Designing a minibinder against an actinomycete AAA domain-containing protein

The target is an AAA domain-containing protein from Actinomycetes, and the sequence used may be a single domain of it.

Target sequence: MIIWLNGPFGAGKTTLSEKLAALLPGNLVVDPEEVGFALRRLVPPPPTGDFQDLPIWRSLTLVTLREIRRLYDATLIVPMTLVVPAYLTEIIGGLVDGGEDVRHVWLDVDEQVLRSRIIAQVIDPTDPVHDAEVRRWRLDQVDRCRAARPHLPAGTRFLDSGTTDPDTLAAEIAGWVTAGRHQ

The site takes in the target's F9–T15, D31–R41, G49 and D50, together with the stretch from R117 to Q141, where a loop carrying Q121, I123, D124 and D127 leads into a helix bearing H130, V134, W137 and R138.

The binder has 68 residues and starts as: RKLTVEDFRSAADYLKENVTDFDDYSSMELDHLFIERVKSRFGDPDESDRENLERVFDEFREFVRRNR

In silico complex, binder last:
Amino acid sequence: MIIWLNGPFGAGKTTLSEKLAALLPGNLVVDPEEVGFALRRLVPPPPTGDFQDLPIWRSLTLVTLREIRRLYDATLIVPMTLVVPAYLTEIIGGLVDGGEDVRHVWLDVDEQVLRSRIIAQVIDPTDPVHDAEVRRWRLDQVDRCRAARPHLPAGTRFLDSGTTDPDTLAAEIAGWVTAGRHQ
Amino acid sequence: RKLTVEDFRSAADYLKENVTDFDDYSSMELDHLFIERVKSRFGDPDESDRENLERVFDEFREFVRRNR
């Protein structure tokens, strides 16, 4: 089984993955961004700054998850924002076509809440041009997540991470993925 | 001006002191913040900087993990 924790940046995917791992025996938390950082040593950086835009990253991510499943026989918890429809098809579609049980979770956060947090962000008050560029990049990610929501895989479980604490979310996911095991 | 390991460490140290709630940042967001801080204060890294930049960023990611 592969549990994919998807959703916008700031939805708490990393915290949730750790709490969920504590509830599920025989699991591995696999962060696909580690594939990106390994590739940074080997190939030129993506022009966009997003490793997902590299075909090699998408290919290696699919192979890495498949091989860990085959060799370690562990439930994988994969905290990753993956929102481009073609990339969803390539990676999650590729795992499903390979016979994996992929449980896809979308962590909903109110878009206005995300935007308000980003707009309020001040990293360096002495460099407002730099801060504005960081905020613009983060706001663009919110727009990408909104555009992706209608194209998410069938059977996606939607959970409200803006109003529900991470322990409750982890328990809901654990209950959901264990309830189907004797069927 | 040629960038140094100390320039990269200065950028990472600034983020350690001035970014709150690292738990909500992905490694890609942290990389973006780090690279933009380097550019803003020291200049644009080039291919010759890759090894040193990645070593410092890996140290910074490890600091973030340990302080979650």
């Amino acid at each position: 089984m592969i549990i994919w924790l998807n959703g916008p940046f700031g939805a708490g995917k990393t915290t949730l993955s750790e709490k969920l791992a504590a509830l599920l025996p025989g699991n591995l938390v696999v962060d696909p961004e580690e594939v990106g950082f390994a590739l940074r040593r080997l190939v030129p950086p993506p022009p966009t700054g997003d490793f997902q835009d590299l075909p090699i990253w998408r290919s290696l991510t699919l192979v890495t998850l498949r091989e860990i499943r085959r060799l370690y026989d562990a439930t994988l918890i994969v905290p990753m924002t993956l929102v481009v429809p073609a990339y969803l098809t390539e990676i999650i579609g590729g795992l499903v076509d390979g016979g994996e049980d992929v449980r896809h979770v979308w962590l909903d956060v109110d878009e206005q809440v995300l935007r308000s947090r980003i707009i309020a962000q001040v990293i360096d008050p002495t460099d407002p041009v730099h801060d504005a560029e960081v905020r613009r990049w983060r706001l663009d990610q919110v727009d990408r997540c909104r555009a992706a929501r209608p194209h998410l895989p069938a059977g996606t479980r939607f959970l409200d991470s803006g109003t529900t604490d991470p322990d409750t979310l982890a328990a809901e996911i654990a209950g959901w993925v264990t309830a189907g095991r004797h069927q | 001006r040629k960038l140094t390991v100390e320039d990269f460490r200065s950028a990472a140290d600034y983020l350690k002191e001035n970014v709150t709630d690292f738990d909500d940042y992905s490694s890609m967001e942290l990389d973006h913040l780090f690279i933009e801080r380097v550019k803003s204060r020291f200049g644009d890294p080039d291919e010759s900087d890759r090894e040193n930049l990645e070593r410092v960023f890996d140290e910074f990611r490890e600091f973030v993990r340990r302080n979650r």

All structures and effects on binding here are computed predictions, not measurements. Every edit is to the binder, and each trial is made from, and compared with, the best design so far, called the reference. The first reference is the starting design, which cannot be placed reliably on the target.

1. What comes of S27→A + D31→E in helix 2 + E54→P in helix 3? The combination is predicted to be neutral. The binder has no dependable placement before or after, so there are no contacts to compare, and the tie says little about what these positions tolerate. The starting design remains the reference.

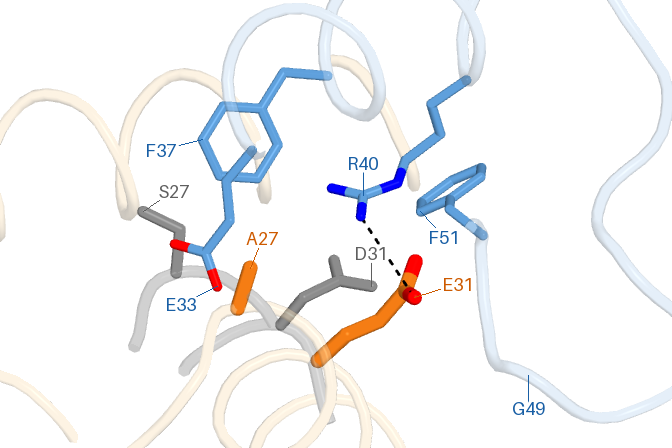
S27→A and D31→E with target E33, F37 and R40; in the close-ups, old side chains are gray, new ones orange and target residues blue. The close-ups each come from a single predicted structure, whose polar contacts are dashed; a bond that most other predictions lack is treated as absent in the text.

2. How does the design fare with Y14→F in helix 1 + S27→Y + E36→Y in helix 2? The predicted effect is positive, and the binder now takes up a defined position. F14 rests against target I123 and D124. Y27 lies against target E33 and F37, with a backbone hydrogen bond to E33. Y36 meets target D127 and H130 and hydrogen-bonds to D127. The new rings plausibly supply broad contact surfaces, and replacing E36 may also avoid repulsion from the acidic target D127. No single edit can be credited, and all three enter the reference.

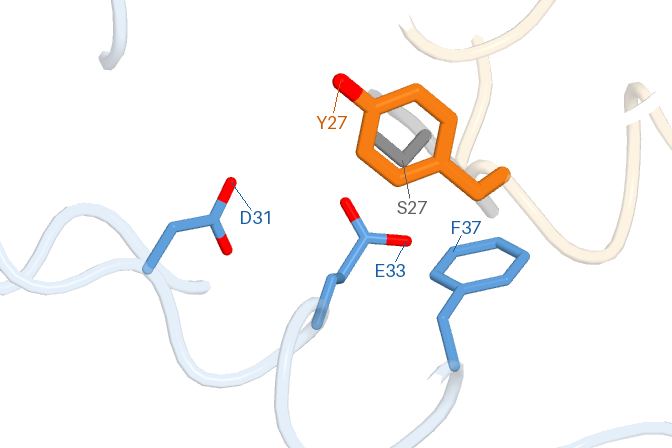
S27→Y with target D31, E33 and F37.

3. What does Y25→F do in the loop between helices 1 and 2? The predicted effect is neutral. Y25 hydrogen-bonds to target Q121 and leans on R138; F25, lacking the hydroxyl, loses that bond but lies against target Q121, I123 and R138. Next door, binder D24 trades its salt bridge with target R138 for a backbone hydrogen bond. The gains and losses appear to cancel, and the reference keeps Y25.

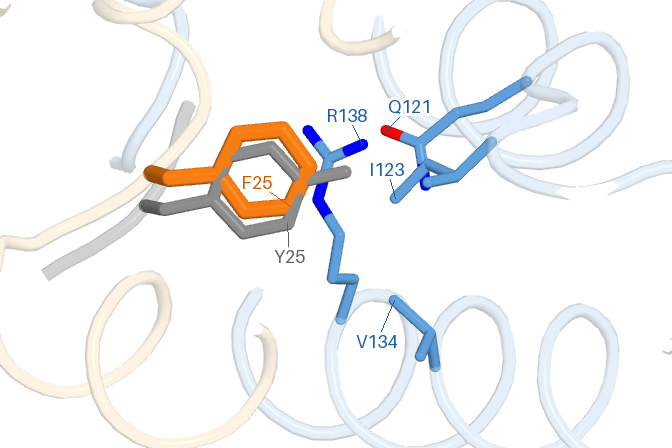
Y25→F with target Q121, I123, V134 and R138.

4. What follows from S26→Q in that loop + D31→Q + Y36→K in helix 2? The variant is a far poorer predicted binder, with no reliable placement. In the reference, S26 sits against target F9, D31 forms a salt bridge with target R40, and Y36 engages target D127 and H130. Glutamine is bulkier than serine and lacks aspartate's charge, while lysine, though it could pair with an acid, offers no ring. Any of these changes could be responsible, and none is kept.

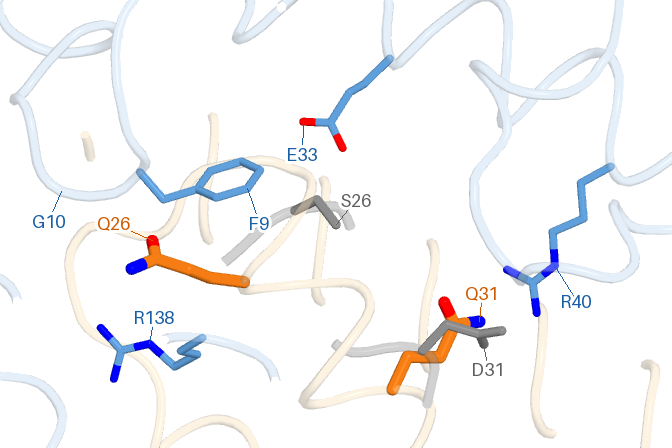
S26→Q and D31→Q, laid onto the reference pose, with target F9, G10, E33, R40 and R138.

5. What about F14→Y in helix 1 + Y25→L in the loop + M28→A in helix 2? These are predicted to be strongly deleterious, and the binder loses its defined position. The edits return a hydroxyl to the ring beside target I123 and D124, remove the ring that meets target Q121 and R138, and shorten the side chain touching target F51. Reduced packing is a reasonable explanation, though the loss cannot be assigned to one position. The reference stands.

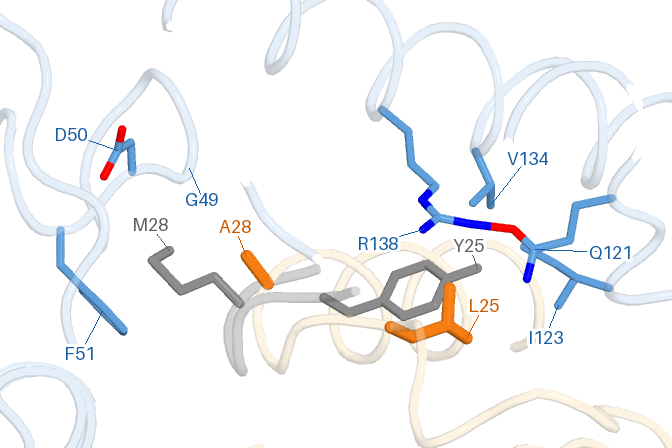
Y25→L and M28→A with target G49, D50, F51, Q121, I123 and R138.

6. What is the effect of E29→Q in helix 2? This is a better predicted binder. Both side chains lie against target W137, so the contacts do not explain the gain. Glutamine keeps the shape of glutamate without its charge, and may be easier to shield from water beside a tryptophan ring. Q29 is carried forward.

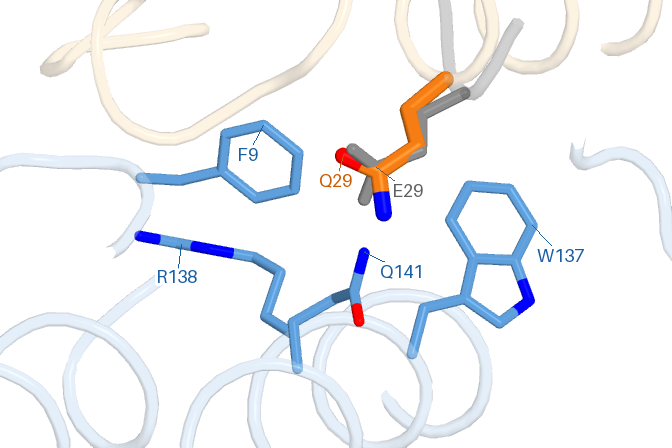
E29→Q with target F9, W137, R138 and Q141.

7. How do Y36→F + R37→I in helix 2 + D58→F in helix 3 turn out? The predicted effect is strongly negative, and the placement becomes uncertain. Each edit removes a group that pairs with a charged target residue: Y36 hydrogen-bonds to target D127, while binder R37 and D58 form salt bridges with target D124 and R41, respectively. Hydrophobic replacements can make none of these bonds, which probably accounts for the result. The edits are dropped.

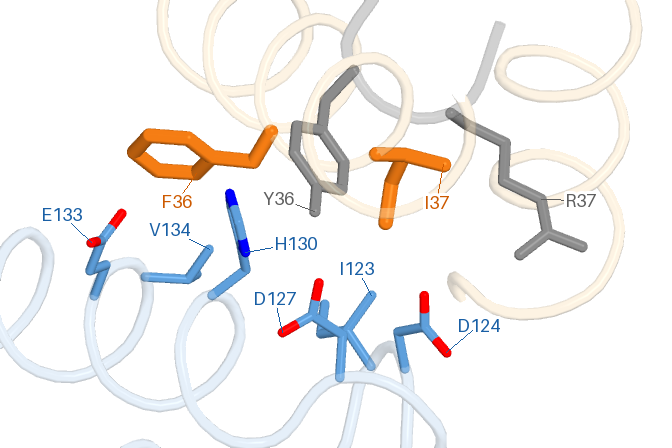
Y36→F and R37→I with target I123, D124, D127 and H130.

8. What happens with F14→A in helix 1? The edit is predicted to be deleterious. The phenyl ring covers target I123 and D124, whereas alanine makes no lasting contact. Binder V19 also loses touch with target I123, although binder N18 gains a hydrogen bond to that residue's backbone. As a lone edit, this is direct evidence that the ring contributes, probably by covering nonpolar surface on the target loop. F14 stays.

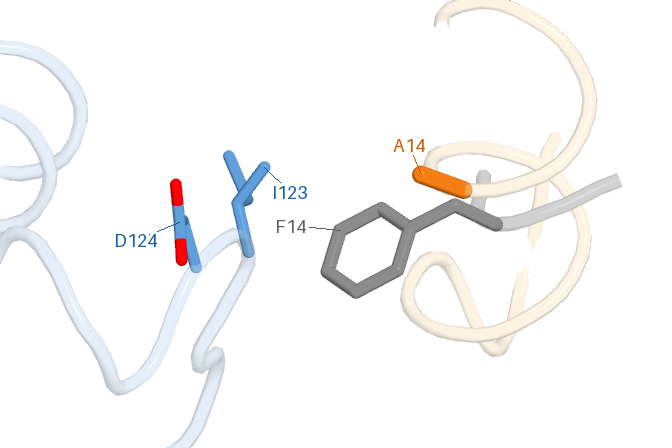
F14→A with target I123 and D124.

9. Where do D24→S + Y25→F in the loop + M28→P in helix 2 lead? They give a better predicted binder. S24 hydrogen-bonds to target R138 in place of the salt bridges D24 makes with R117 and R138. F25 gives up hydrogen bonds to target Q121 and R138 but lies against both and against I123. M28 contacts target E33, F37 and F51, whereas P28 settles against G49, D50 and W137; proline is often well suited to the first turn of a helix.

Elsewhere, binder H32 gains a hydrogen bond to target H130 and binder F57 meets target R40, while V19 leaves target I123 and Y27 loses its backbone bond to target E33. Since Y25→F alone is neutral in trial 3, the gain probably involves the other edits or the combination. All three join the reference.

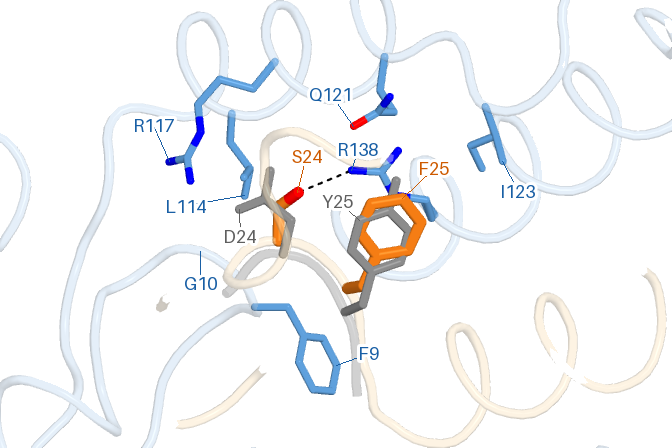
Y25→F and D24→S with target R117, Q121, I123 and R138.

10. What results from D21→E in the loop + P28→E in helix 2 + R50→M in helix 3? The predicted effect is negative. E21 still touches target R117 but lacks the salt bridge of D21. E28 meets target D50 and F51 and hydrogen-bonds to the F51 backbone, yet brings its negative charge close to that of D50. M50 only grazes target R41, whose backbone R50 hydrogen-bonds to.

Binder Y27, Q29 and D31 gain contacts with target E33, F9 and F37, respectively, but binder D23 loses contacts with target G10 and G12, and F25 leaves target I123. Charge repulsion and the lost bonds may both contribute. The reference is unchanged.

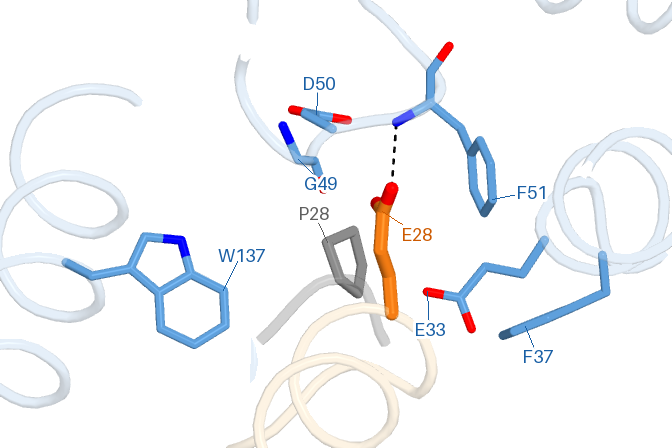
P28→E with target G49, D50, F51 and W137.

11. What do Y36→F in helix 2 + E54→R + R65→H in helix 3 bring? The set is predicted to be strongly deleterious, leaving no dependable placement. F36 cannot hydrogen-bond to target D127. E54 lies against target R40 and R41 and forms a salt bridge with R40, so an arginine there would probably be repelled. R65 only brushes target T14 and seems a less likely cause. As in trial 7, Y36→F has company, so the importance of its hydroxyl is suggested but unproven. Nothing is carried forward.

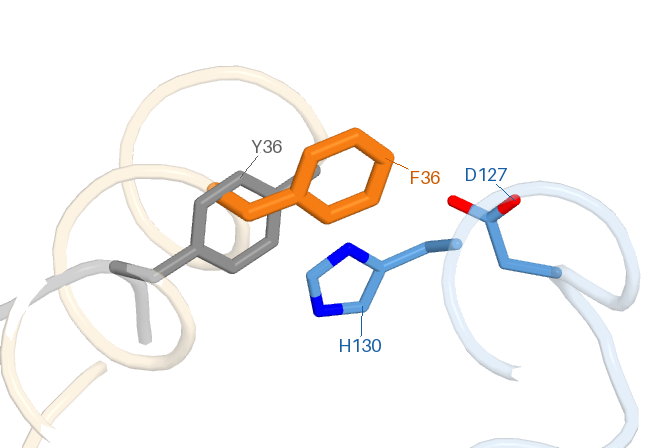
Y36→F with target D127 and H130.

12. How does the binder respond to T20→D in the loop + E54→N + F57→A in helix 3? The edits are predicted to be beneficial. D20 keeps the backbone hydrogen bond to target Q121 and rests against it, though the other hydrogen bond from T20 is gone. N54 hardly reaches target R40 and R41, giving up the E54 salt bridge, and A57 has little of F57's contact with R40. Binder D21 also loses its salt bridge to target R117. These mostly reduced contacts do not explain the improvement, but they show that the E54 charge and F57 ring are dispensable in this combination. The variant becomes the reference.

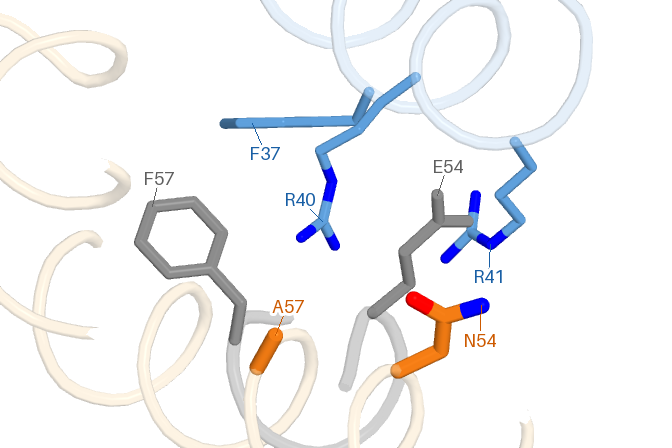
E54→N and F57→A with target F37, R40 and R41.

13. What does S24→D do in the loop? The variant is a poorer predicted binder. The hydrogen bond to target R138 becomes a salt bridge, but binder D23 no longer rests on target G10, and P28 leaves target W137. Binder R61 loses its salt bridge with target E34 and approaches the like-charged R40. Aspartate appears to shift the binder at a cost greater than the new charge pair repays. This lone reversal supports a role for serine in trial 9, and S24 is retained.

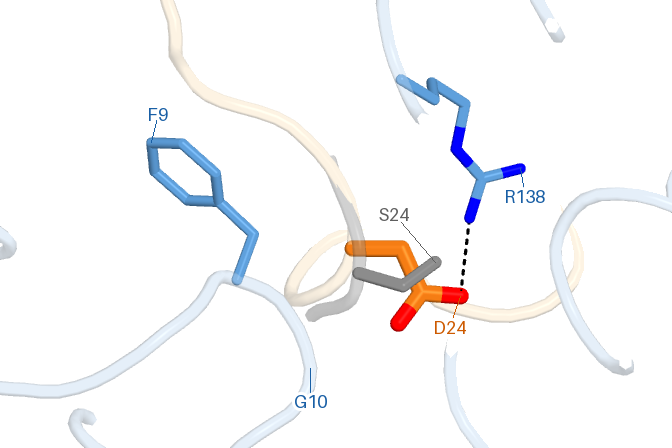
S24→D with target F9, G10 and R138.

14. What is the outcome of D23→N + F25→L in the loop + P28→V in helix 2? The predicted effect is strongly negative, with no reliable placement. D23 sits against target G10, bonds to it backbone to backbone, and hydrogen-bonds to the backbone of G12. Such glycine-rich loops often cradle anions, so neutral asparagine may fit less well. Leucine removes the ring against target Q121, I123 and R138, and valine replaces the rigid proline beside target G49, D50 and W137. Their separate effects are unknown, and the reference holds.

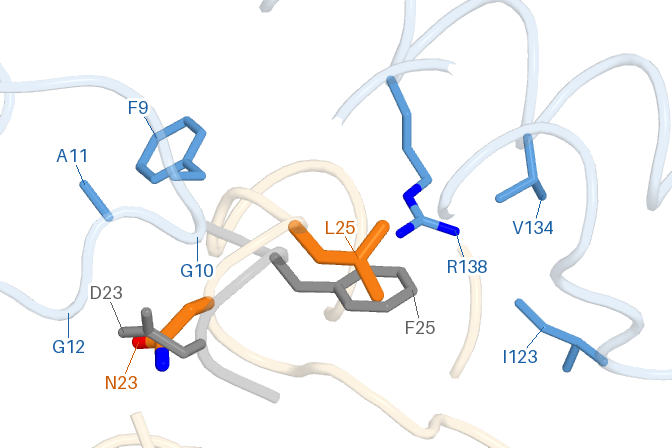
D23→N and F25→L with target G10, A11, G12, I123 and R138.

15. What comes of L15→Y in helix 1 + D21→Y in the loop + D31→Y in helix 2? They make a much poorer predicted binder, whose position is uncertain. The original residues make only glancing contact: L15 with target I123, D21 with target R117 and Q121, and D31 with target R40. Those contacts say little about so large a drop. The bulky rings may crowd the interface or disturb the binder's fold, and two acids near target arginines are lost. The edits are set aside.

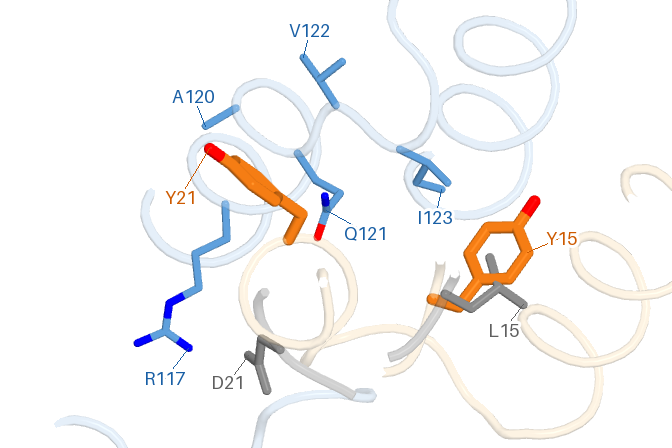
D21→Y and L15→Y, laid onto the reference pose, with target R117, Q121 and I123.

16. How does the design fare with F14→Q in helix 1 + D21→E in the loop + D58→A in helix 3? The combination is predicted to be strongly deleterious, and the binder cannot be placed with confidence. Glutamine removes the ring on target I123 and D124, a loss that also proves costly in trial 8. Alanine cannot make the salt bridges of D58 with target R40 and R41. D21 is only just in reach of target R117 and Q121, so its lengthening seems a weaker explanation. The reference is kept.

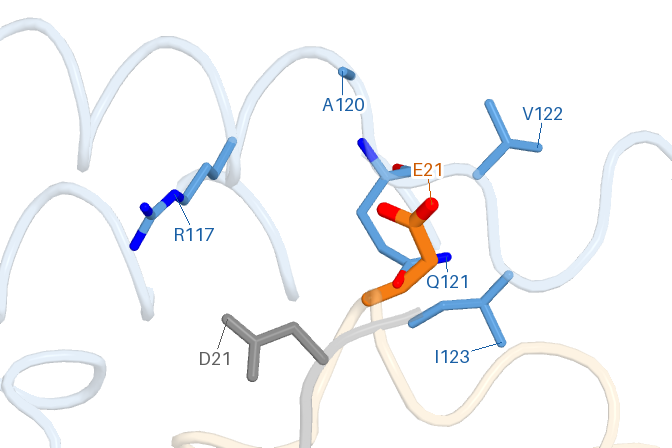
D21→E, laid onto the reference pose, with target R117, Q121 and I123.

The best design overall comes from trial 12. It is a far better predicted binder than the start, has a confidently modelled interface, and carries Y14→F + T20→D + D24→S + Y25→F + S27→Y + M28→P + E29→Q + E36→Y + E54→N + F57→A.

Final sequence: RKLTVEDFRSAADFLKENVDDFDSFSYPQLDHLFIYRVKSRFGDPDESDRENLNRVADEFREFVRRNR

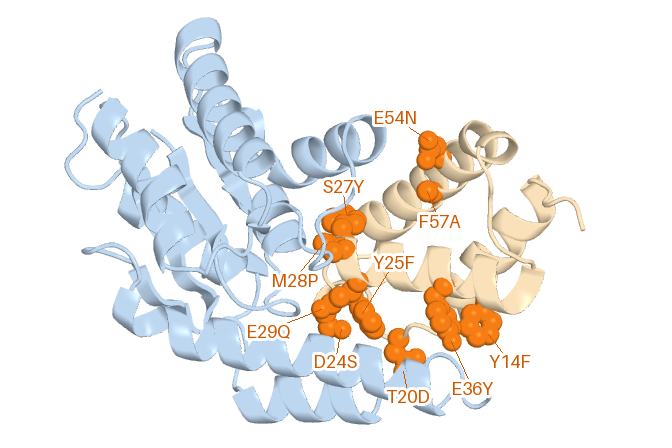
The whole final complex, with the target pale blue, the binder pale orange and side chains that differ from the start as orange spheres.

The predictions favor a binder that covers target I123 with nonpolar side chains, here F14, F25 and L33, and places tyrosines at 27, against target E33 and F37, and at 36, against target D127 and H130. In the central loop and the start of helix 2, they favor D23 at the target's G10–G12 backbone, a small neutral S24 beside target R138, and P28 and an uncharged Q29 against target W137. Salt bridges complete the interface, joining binder R37 to target D124, binder D58 to target R40 and R41, and binder R61 to target E34.

Single edits support F14, S24 and Q29 most directly; the other preferences rest on combined edits or modelled contacts. The predictions argue against alanine at 14 and aspartate at 24. More tentatively, they disfavor losing the ring at 25, the hydroxyl at 36 or the acid at 58, placing like charges beside target D50 or R40, and adding bulky rings at 15, 21 and 31 together.